Scientist: The target is an HNH endonuclease family protein from Actinomycetes, with this sequence: MKLPKVALPSGVELPSGVELPSLGDTSPTPAAGPVGGQLEQLALTSAAPASAYTRDAFGQRWADVDRNGCDTRNDVLRRDLTQVQIKPGTQGCKVLSGQLVDPYSGATIPFSSQDSQAVQIDHTVSLADAWASGAWAWDESQRTAFANDPANLLAVDGPANTSKSDATAADWLPDTVAGRCELVEHQVVVKAKWGLSVTERERAAMRRVLASCPAG

The starting design is a 91-residue minibinder: MKELEKKFRKLMKKLRKKYKAGKKEIKVLEKLYEKLDEHRKEGDFEEALYVAYTILREGQKALKKSPEGYKELAELILEIIKKILEEEKSQ

Backbone model:
């Protein structure tokens, strides 16, 4: 993974023997704090999936798994947007418009159901990652529940979600400190909740992010 | 380190007033400094160095239009790094 570089100003030099760290280097110490403690309890990935990942293994995209009469996408939009306008005649379910303070960039993004791709629902732990991290061994109902678990779902900037794709923290991170913290904290909590594993590279990246986060 | 903490606080005010850095960006730098100091006090010197790197990265972005302001920040952070390394060796 290529990380943004930091250039020191002219005439400013690092002390002897000091190198600026980059993401992807070996992790020096475990992260501290409650989220850091959860990270250190996660198992390292040790087994390859018995079969190839398919999206269909996780069931329908936005099912009404909590039986509240609304699909998961609209539940997340109602939770994460402000200034929400609901479509009449949809029993309080369908979001017509609102505003998102994007958790990855911090920018305010208008949402409209007429341009719905500007705001997308991100699985912070992607389904492909979950599969590789242990969900291959679950039954189908567990995978469906995971795919619709609001703890793993964030409304985010559509272009950012497209860039993230199925990457882990080892291969993609938001560009802001707050965004990196948001993503990694969600991923650690979700993996702990569902008993999913991390790779060594992923854990190292998560440790580095958490060092700069309030929840650590 | 108390002397360097005072310098950091003075510099944050200077970045806001003289170099016109945004309030939100300065708050990020201040929170990162708090994390750096927490790690240092706990003896987590390598993590403190990672946070120092993060301060430089965020400062470069916040002061993109003010290279002299970023130079002042970088110089101060390097002084802090030197102190962290001195504390580590005295352990």
């Amino acid at each position: 993974m290529k990380l943004p570089k930091v250039a020191l100003p002219s005439g400013v030099e690092l002390p002897s023997g000091v190198e600026l760290p980059s993401l992807g280097d070996t992790s020096p110490t475990p992260a501290a704090g409650p989220v850091g403690g959860q990270l250190e309890q996660l198992a390292l990935t040790s087994a390859a999936p018995a079969s190839a990942y398919t999206r269909d293994a996780f069931g329908q995209r936005w099912a009404d798994v909590d039986r509240n009469g609304c699909d998961t996408r609209n539940d997340v939009l109602r939770r994460d947007l402000t200034q929400v306008q609901i479509k009449p005649g949809t029993q309080g379910c369908k979001v017509l418009s609102g505003q998102l303070v994007d958790p990855y960039s911090g920018a305010t993004i208008p949402f409209s159901s007429q341009d719905s791709q500007a705001v997308q629902i991100d699985h912070t732990v992607s389904l492909a990652d979950a599969w590789a991290s242990g969900a291959w061994a679950w039954d189908e109902s567990q995978r469906t529940a995971f795919a619709n678990d609001p703890a793993n779902l964030l409304a985010v900037d559509g272009p950012a979600n497209t860039s993230k794709s199925d990457a882990t923290a080892a291969d993609w991170l938001p560009d802001t400190v707050a965004g990196r913290c948001e993503l990694v904290e969600h991923q650690v909590v979700v993996k702990a909740k569902w008993g999913l594993s991390v790779t060594e590279r992923e854990r190292a990246a998560m440790r580095r992010v958490l060092a700069s986060c309030p929840a650590g | 380190m108390k002397e360097l903490e005072k310098k950091f606080r003075k510099l944050m005010k200077k970045l806001r007033k003289k170099y016109k850095a945004g309030k939100k960006e300065i708050k990020v730098l201040e929170k990162l400094y708090e994390k750096l100091d927490e790690h240092r006090k706990e003896g987590d010197f390598e993590e403190a160095l990672y946070v120092a790197y993060t301060i430089l990265r965020e400062g470069q972005k916040a002061l993109k239009k003010s290279p002299e302001g970023y130079k002042e920040l970088a110089e101060l952070i390097l002084e802090i790094i030197k102190k962290i390394l001195e504390e580590e060796k005295s352990q």

Where does it sit?

Colleague: Binder helices 2 and 3 meet a patch around target D175, V177, R180 and R208 to C213, while helices 3 and 4 contact the target's proline-rich N-terminal stretch. All structures and binding effects here are computed, not measured.

Scientist: So if I introduce E47→A and R57→E into the binder, does binding go down?

Colleague: No, predicted binding goes up sharply. R57 paired with target D175 but sat near the positive target R180. E57 forms a salt bridge with R180 instead, plausibly turning repulsion into attraction. A47 gives up a hydrogen bond to target T29, and the two effects can't be separated. This variant becomes the parent, the best design so far, on which the next trial builds.

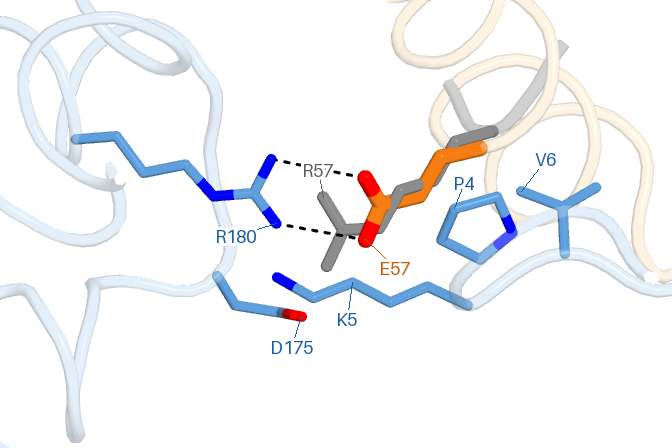
R57→E near target V6, D175 and R180, with the old side chain gray, the new one orange and target residues blue. These views use one predicted model apiece and draw its polar contacts as dashes; the text follows the consensus of the predictions, so the two can differ.

Scientist: Assume K35→D and E57→L are introduced. Is binding predicted to drop?

Colleague: Yes, steeply, and no reliable bound arrangement emerges. K35 hydrogen-bonded to the backbone of target C213, a bond aspartate cannot donate, and leucine cannot form the salt bridge to target R180. Either loss could matter.

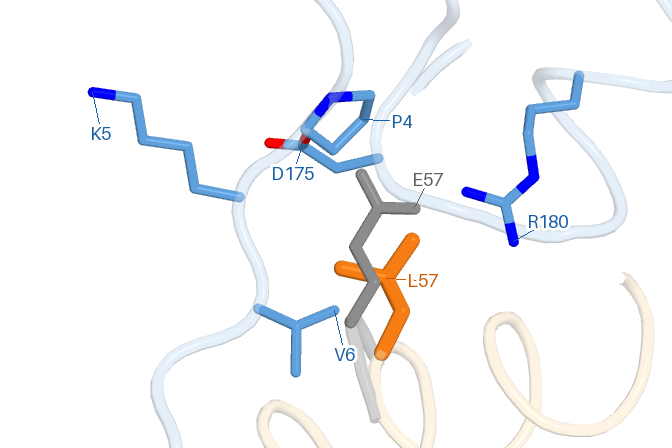
E57→L near target V6, D175 and R180.

Scientist: With E46→H and K61→Y, would the binder lose its grip?

Colleague: Yes, its modelled grip loosens greatly. H46 lies against target L23 and P28 but lacks the glutamate's hydrogen bond to target T29. Y61 loses the lysine's bond to the target D175 backbone and finds no stable partner. New contacts elsewhere apparently don't compensate.

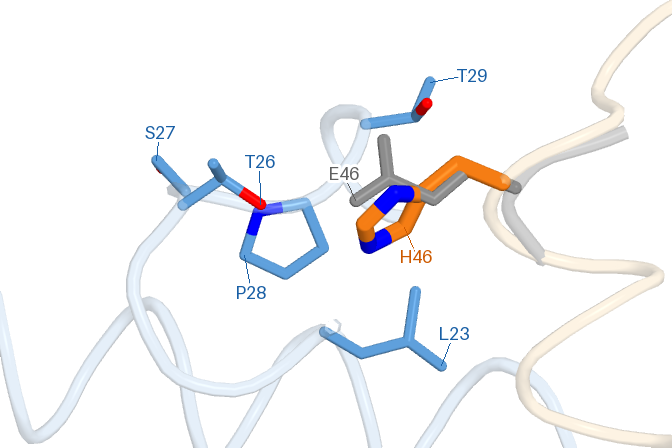
E46→H near target L23, P28 and T29.

Scientist: Does the D44→N variant lose affinity?

Colleague: No, predicted affinity is about the same. This binder loop residue goes from grazing target T29 and P30 to resting against T29, to little effect. The parent stays.

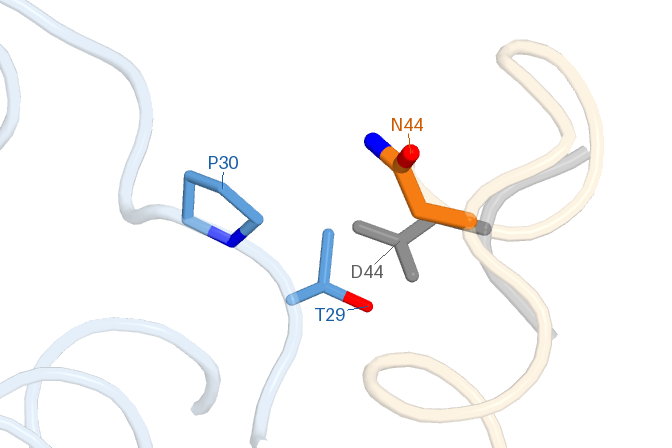
D44→N near target T29 and P30.

Scientist: Claim: H39→Y makes a better binder than the parent. Agree or disagree?

Colleague: Disagree; it is predicted to bind far worse, with no dependable placement. H39 hydrogen-bonded to the backbone of target A211. The longer tyrosine probably cannot fit there and keep that bond.

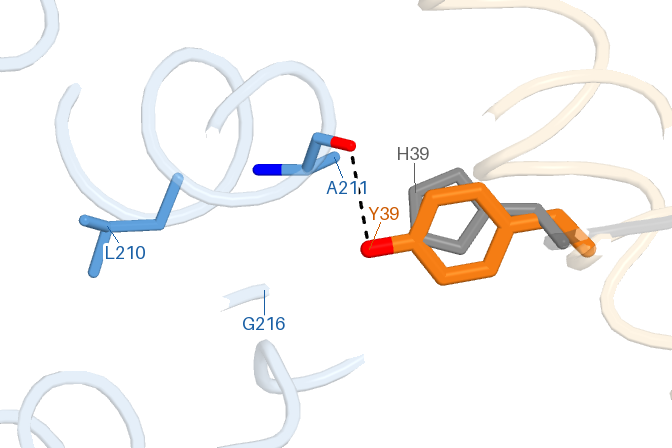
H39→Y near target L210, A211 and G216.

Scientist: If I introduce L32→A and E46→Q, does binding go down?

Colleague: Yes, computed binding drops a long way. Alanine loses the leucine's hydrophobic contact with target V177, along with S212. Q46 only skims target T29, where glutamate made a hydrogen bond. Both substitutions may contribute.

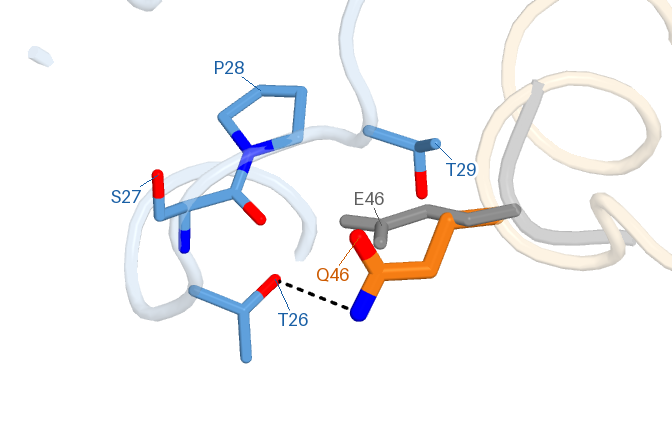
E46→Q near target T26, P28 and T29.

Scientist: Assume K35→R and Y53→W. Is binding predicted to drop?

Colleague: No, it's predicted to rise, and both carry forward. R35 keeps the bond to the target C213 backbone and also reaches A215. W53 gives up the tyrosine's bond to the target P21 backbone but lies against target V6, L20 and L23, nonpolar residues that should suit a larger ring.

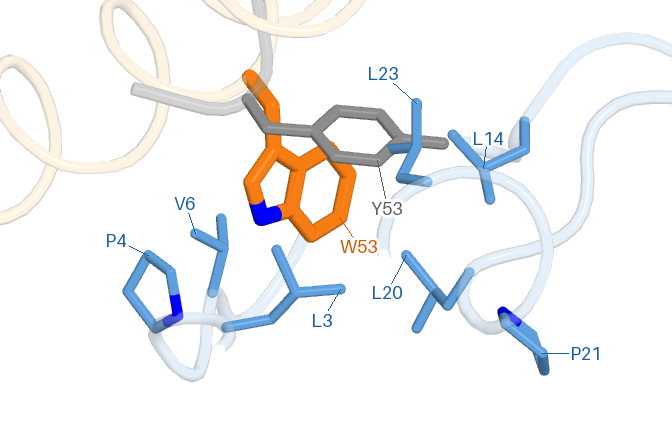
Y53→W near target V6, L20, P21 and L23.

Scientist: Would a variant with L32→H, R35→F and K71→E lose its grip?

Colleague: Yes, its predicted grip is far looser, and its position is too uncertain to read contacts from. In the parent, L32 covers target V177, R35 bonds to target C213, and K71 rests on target P9 and V12. Making position 32 polar or removing the donor at 35 could each be costly, but no substitution is isolated.

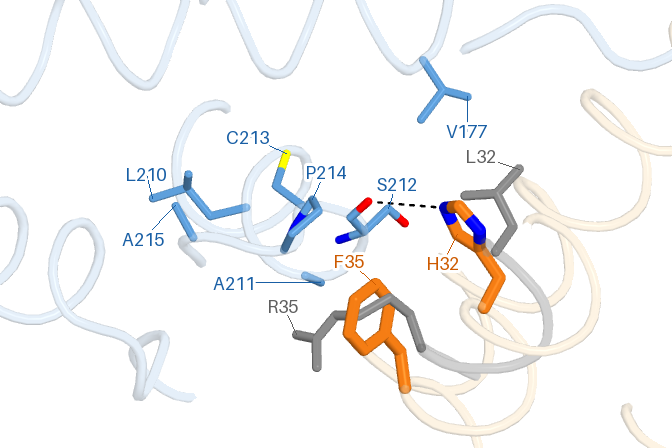
R35→F and L32→H near target V177, S212, C213 and A215.

Scientist: Does the variant with W53→A and E57→Y lose affinity?

Colleague: No, modelled affinity is roughly preserved, and the parent stays. Alanine sheds most of the tryptophan's packing. Y57 trades the salt bridge to target R180 for a hydrogen bond to D175 and contact with target L3 and P4. Binder E58 and K61 now pair with target R180 and D175 respectively, which may offset the losses.

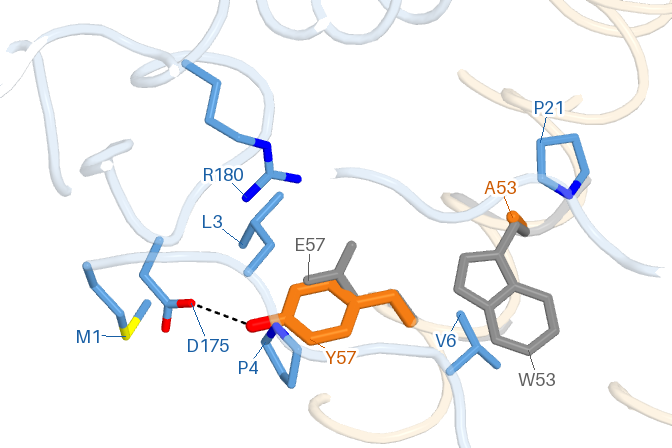
E57→Y and W53→A near target L3, P4, V6, D175 and R180.

Scientist: Claim: H39→L with L78→V beats the parent. Agree or disagree?

Colleague: Disagree; it is expected to bind worse. L39 cannot hydrogen-bond to the target A211 backbone, though binder R35 picks up such a bond. The shorter V78 only brushes target V12, E13 and L14, where leucine sat snugly.

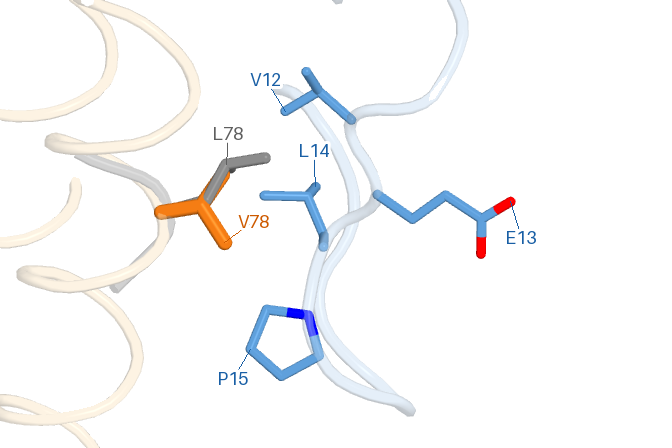
L78→V near target V12, E13, L14 and P15.

Scientist: So if I introduce Y50→R and K82→E, does binding go down?

Colleague: Yes, predicted binding drops. Y50 lay against target R208, and arginine there brings like charges together, a likely penalty. E82 gains contact with target P15, while the salt bridge to target R180 passes from binder E57 to E58.

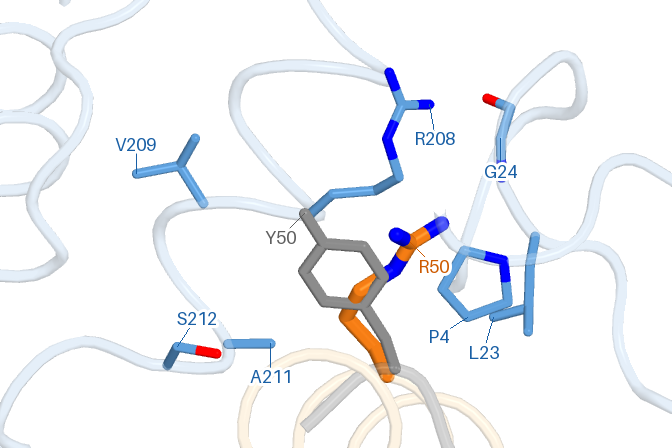
Y50→R near target R208, A211 and S212.

Scientist: Assume D44→V, L49→M and L78→E. Is binding predicted to drop?

Colleague: No, it's predicted to rise, making this the parent. V44 loses a hydrogen bond to target T29, while M49 settles against target L23. Position 78 leaves target V12 to L14 for V18 and E19, where the glutamate bonds to the E19 backbone. The pose also shifts, so the gain may reflect the rearrangement more than any one side chain.

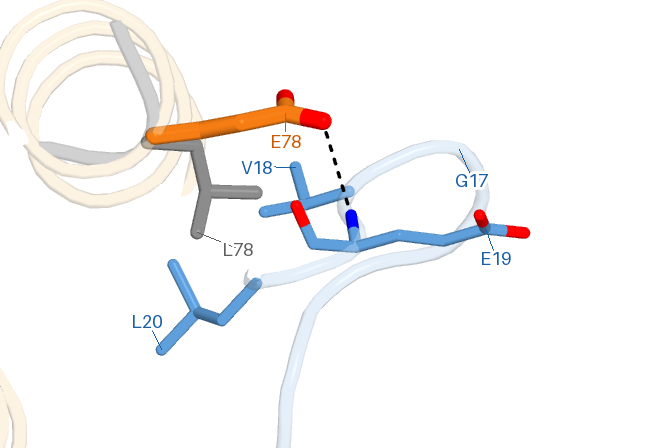
L78→E near target V18, E19 and L20, with the old binder laid onto the new pose.

Scientist: With F45→Y, E57→Y and L85→Y, would it lose its grip?

Colleague: No, its computed grip stays about the same, so none is kept. Position 45 loses an already faint contact with target L23. Y57 again swaps the target R180 salt bridge for a hydrogen bond to D175. Position 85 moves from target P21, S22 and L23 to M1 and L3. These look like even trades.

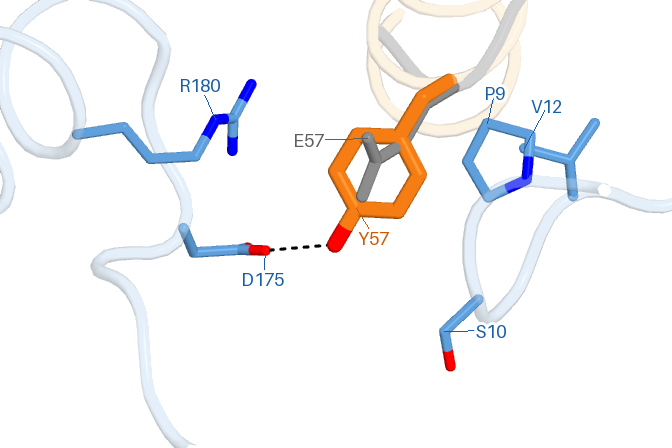
E57→Y near target V12, D175 and R180.

Scientist: Does the variant with Y70→W and E78→V lose affinity?

Colleague: No, predicted affinity holds, and the parent stays. W70 keeps the bond to the target E13 backbone and adds contact with V12. V78 loses the bond to target E19, so that bond seems either dispensable or compensated.

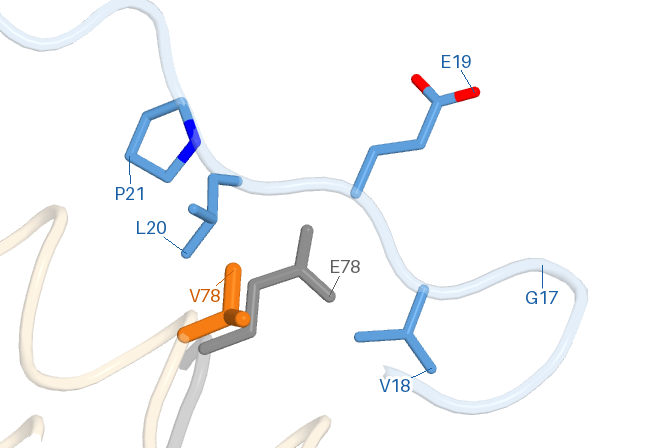
E78→V near target V18, E19, L20 and P21.

Scientist: Claim: I81→L with K82→R binds better than the parent. Agree or disagree?

Colleague: Disagree; they're predicted to be about equal. Both positions still touch target P21, while L81 adds target L20 and R82 bonds to the target E19 backbone. The extra contacts bring no clear benefit, and neither substitution is kept.

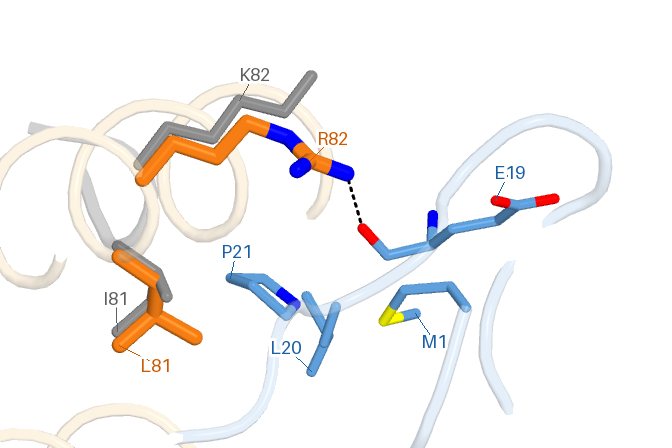
I81→L and K82→R near target E19, L20 and P21.

Scientist: If I introduce R35→Y and I81→Q, does binding go down?

Colleague: Yes, modelled binding falls sharply, leaving no trustworthy picture of the complex. Tyrosine may be unable to reproduce the arginine's bond to target C213, and polar glutamine may suit target P21 less than isoleucine does. This trial can't tell them apart.

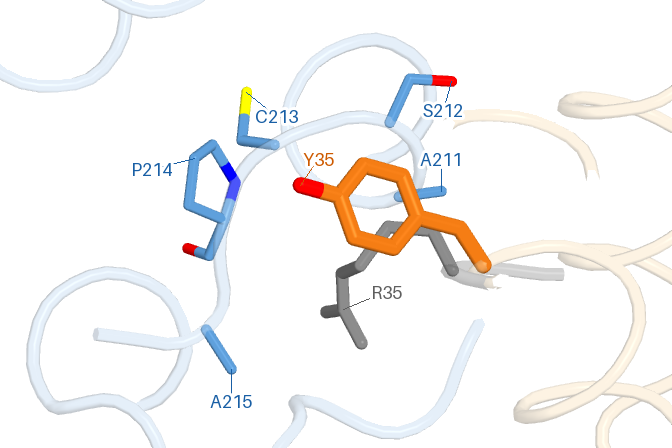
R35→Y near target C213, P214 and A215.

Scientist: Assume V44→N. Is binding predicted to drop?

Colleague: No, it's predicted to rise, and N44 is kept. Valine only grazed target P28, T29 and P30, and asparagine has no lasting target contact, so the contacts don't explain the gain.

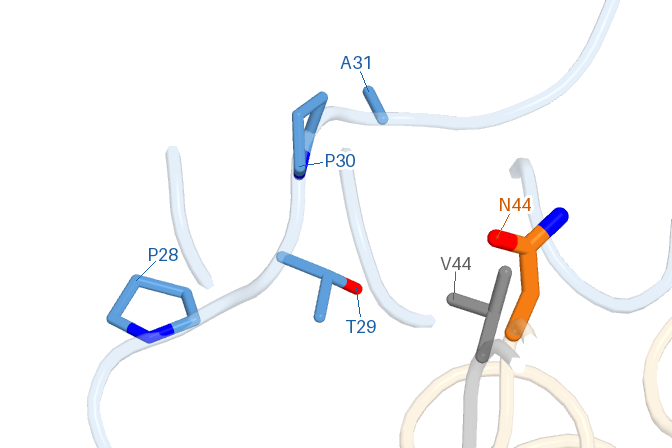
V44→N near target P28, T29 and P30.

Scientist: Which design comes out best overall?

Colleague: That one, predicted to bind far better than the start, with a confidently modelled interface. It carries K35→R, D44→N, E47→A, L49→M, Y53→W, R57→E and L78→E, giving this sequence: MKELEKKFRKLMKKLRKKYKAGKKEIKVLEKLYERLDEHRKEGNFEAAMYVAWTILEEGQKALKKSPEGYKELAELIEEIIKKILEEEKSQ

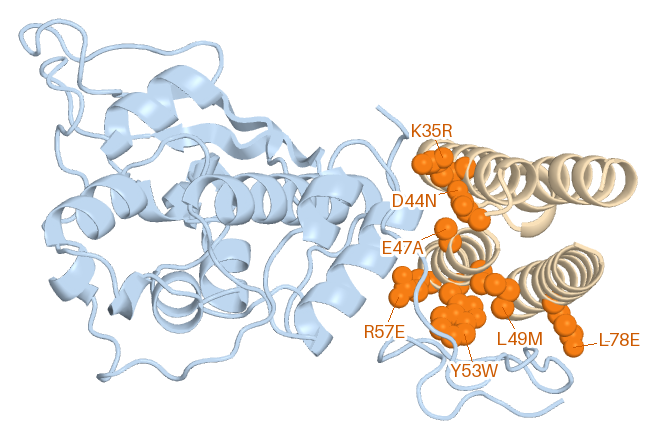
The final complex, with the target pale blue, the binder pale orange and side chains that differ from the start as orange spheres.

Scientist: So what does this target want from a binder?

Colleague: The predictions favor hydrogen-bond donors on helix 2 facing the target backbone: histidine at 39 for A211, and arginine or lysine at 35 for C213. Nearby, they favor leucine at 32 against target V177.

On helix 3, they favor glutamate at 46 for target T29, tyrosine at 50 against target R208, and lysine at 61 for the target D175 backbone. Position 57 accepts glutamate for target R180 or tyrosine for D175. Binder M49, W53 and I81 give the target's N-terminal stretch a nonpolar surface, while Y70 and E78 bond to its backbone, though this region appears more tolerant of change.

The predictions argue against arginine at 50 or 57, beside the target's own arginines, against small or polar residues at 32, and against acidic or aromatic residues at 35. Those lessons are inferred from combined substitutions. The clearest single warning is against tyrosine at 39.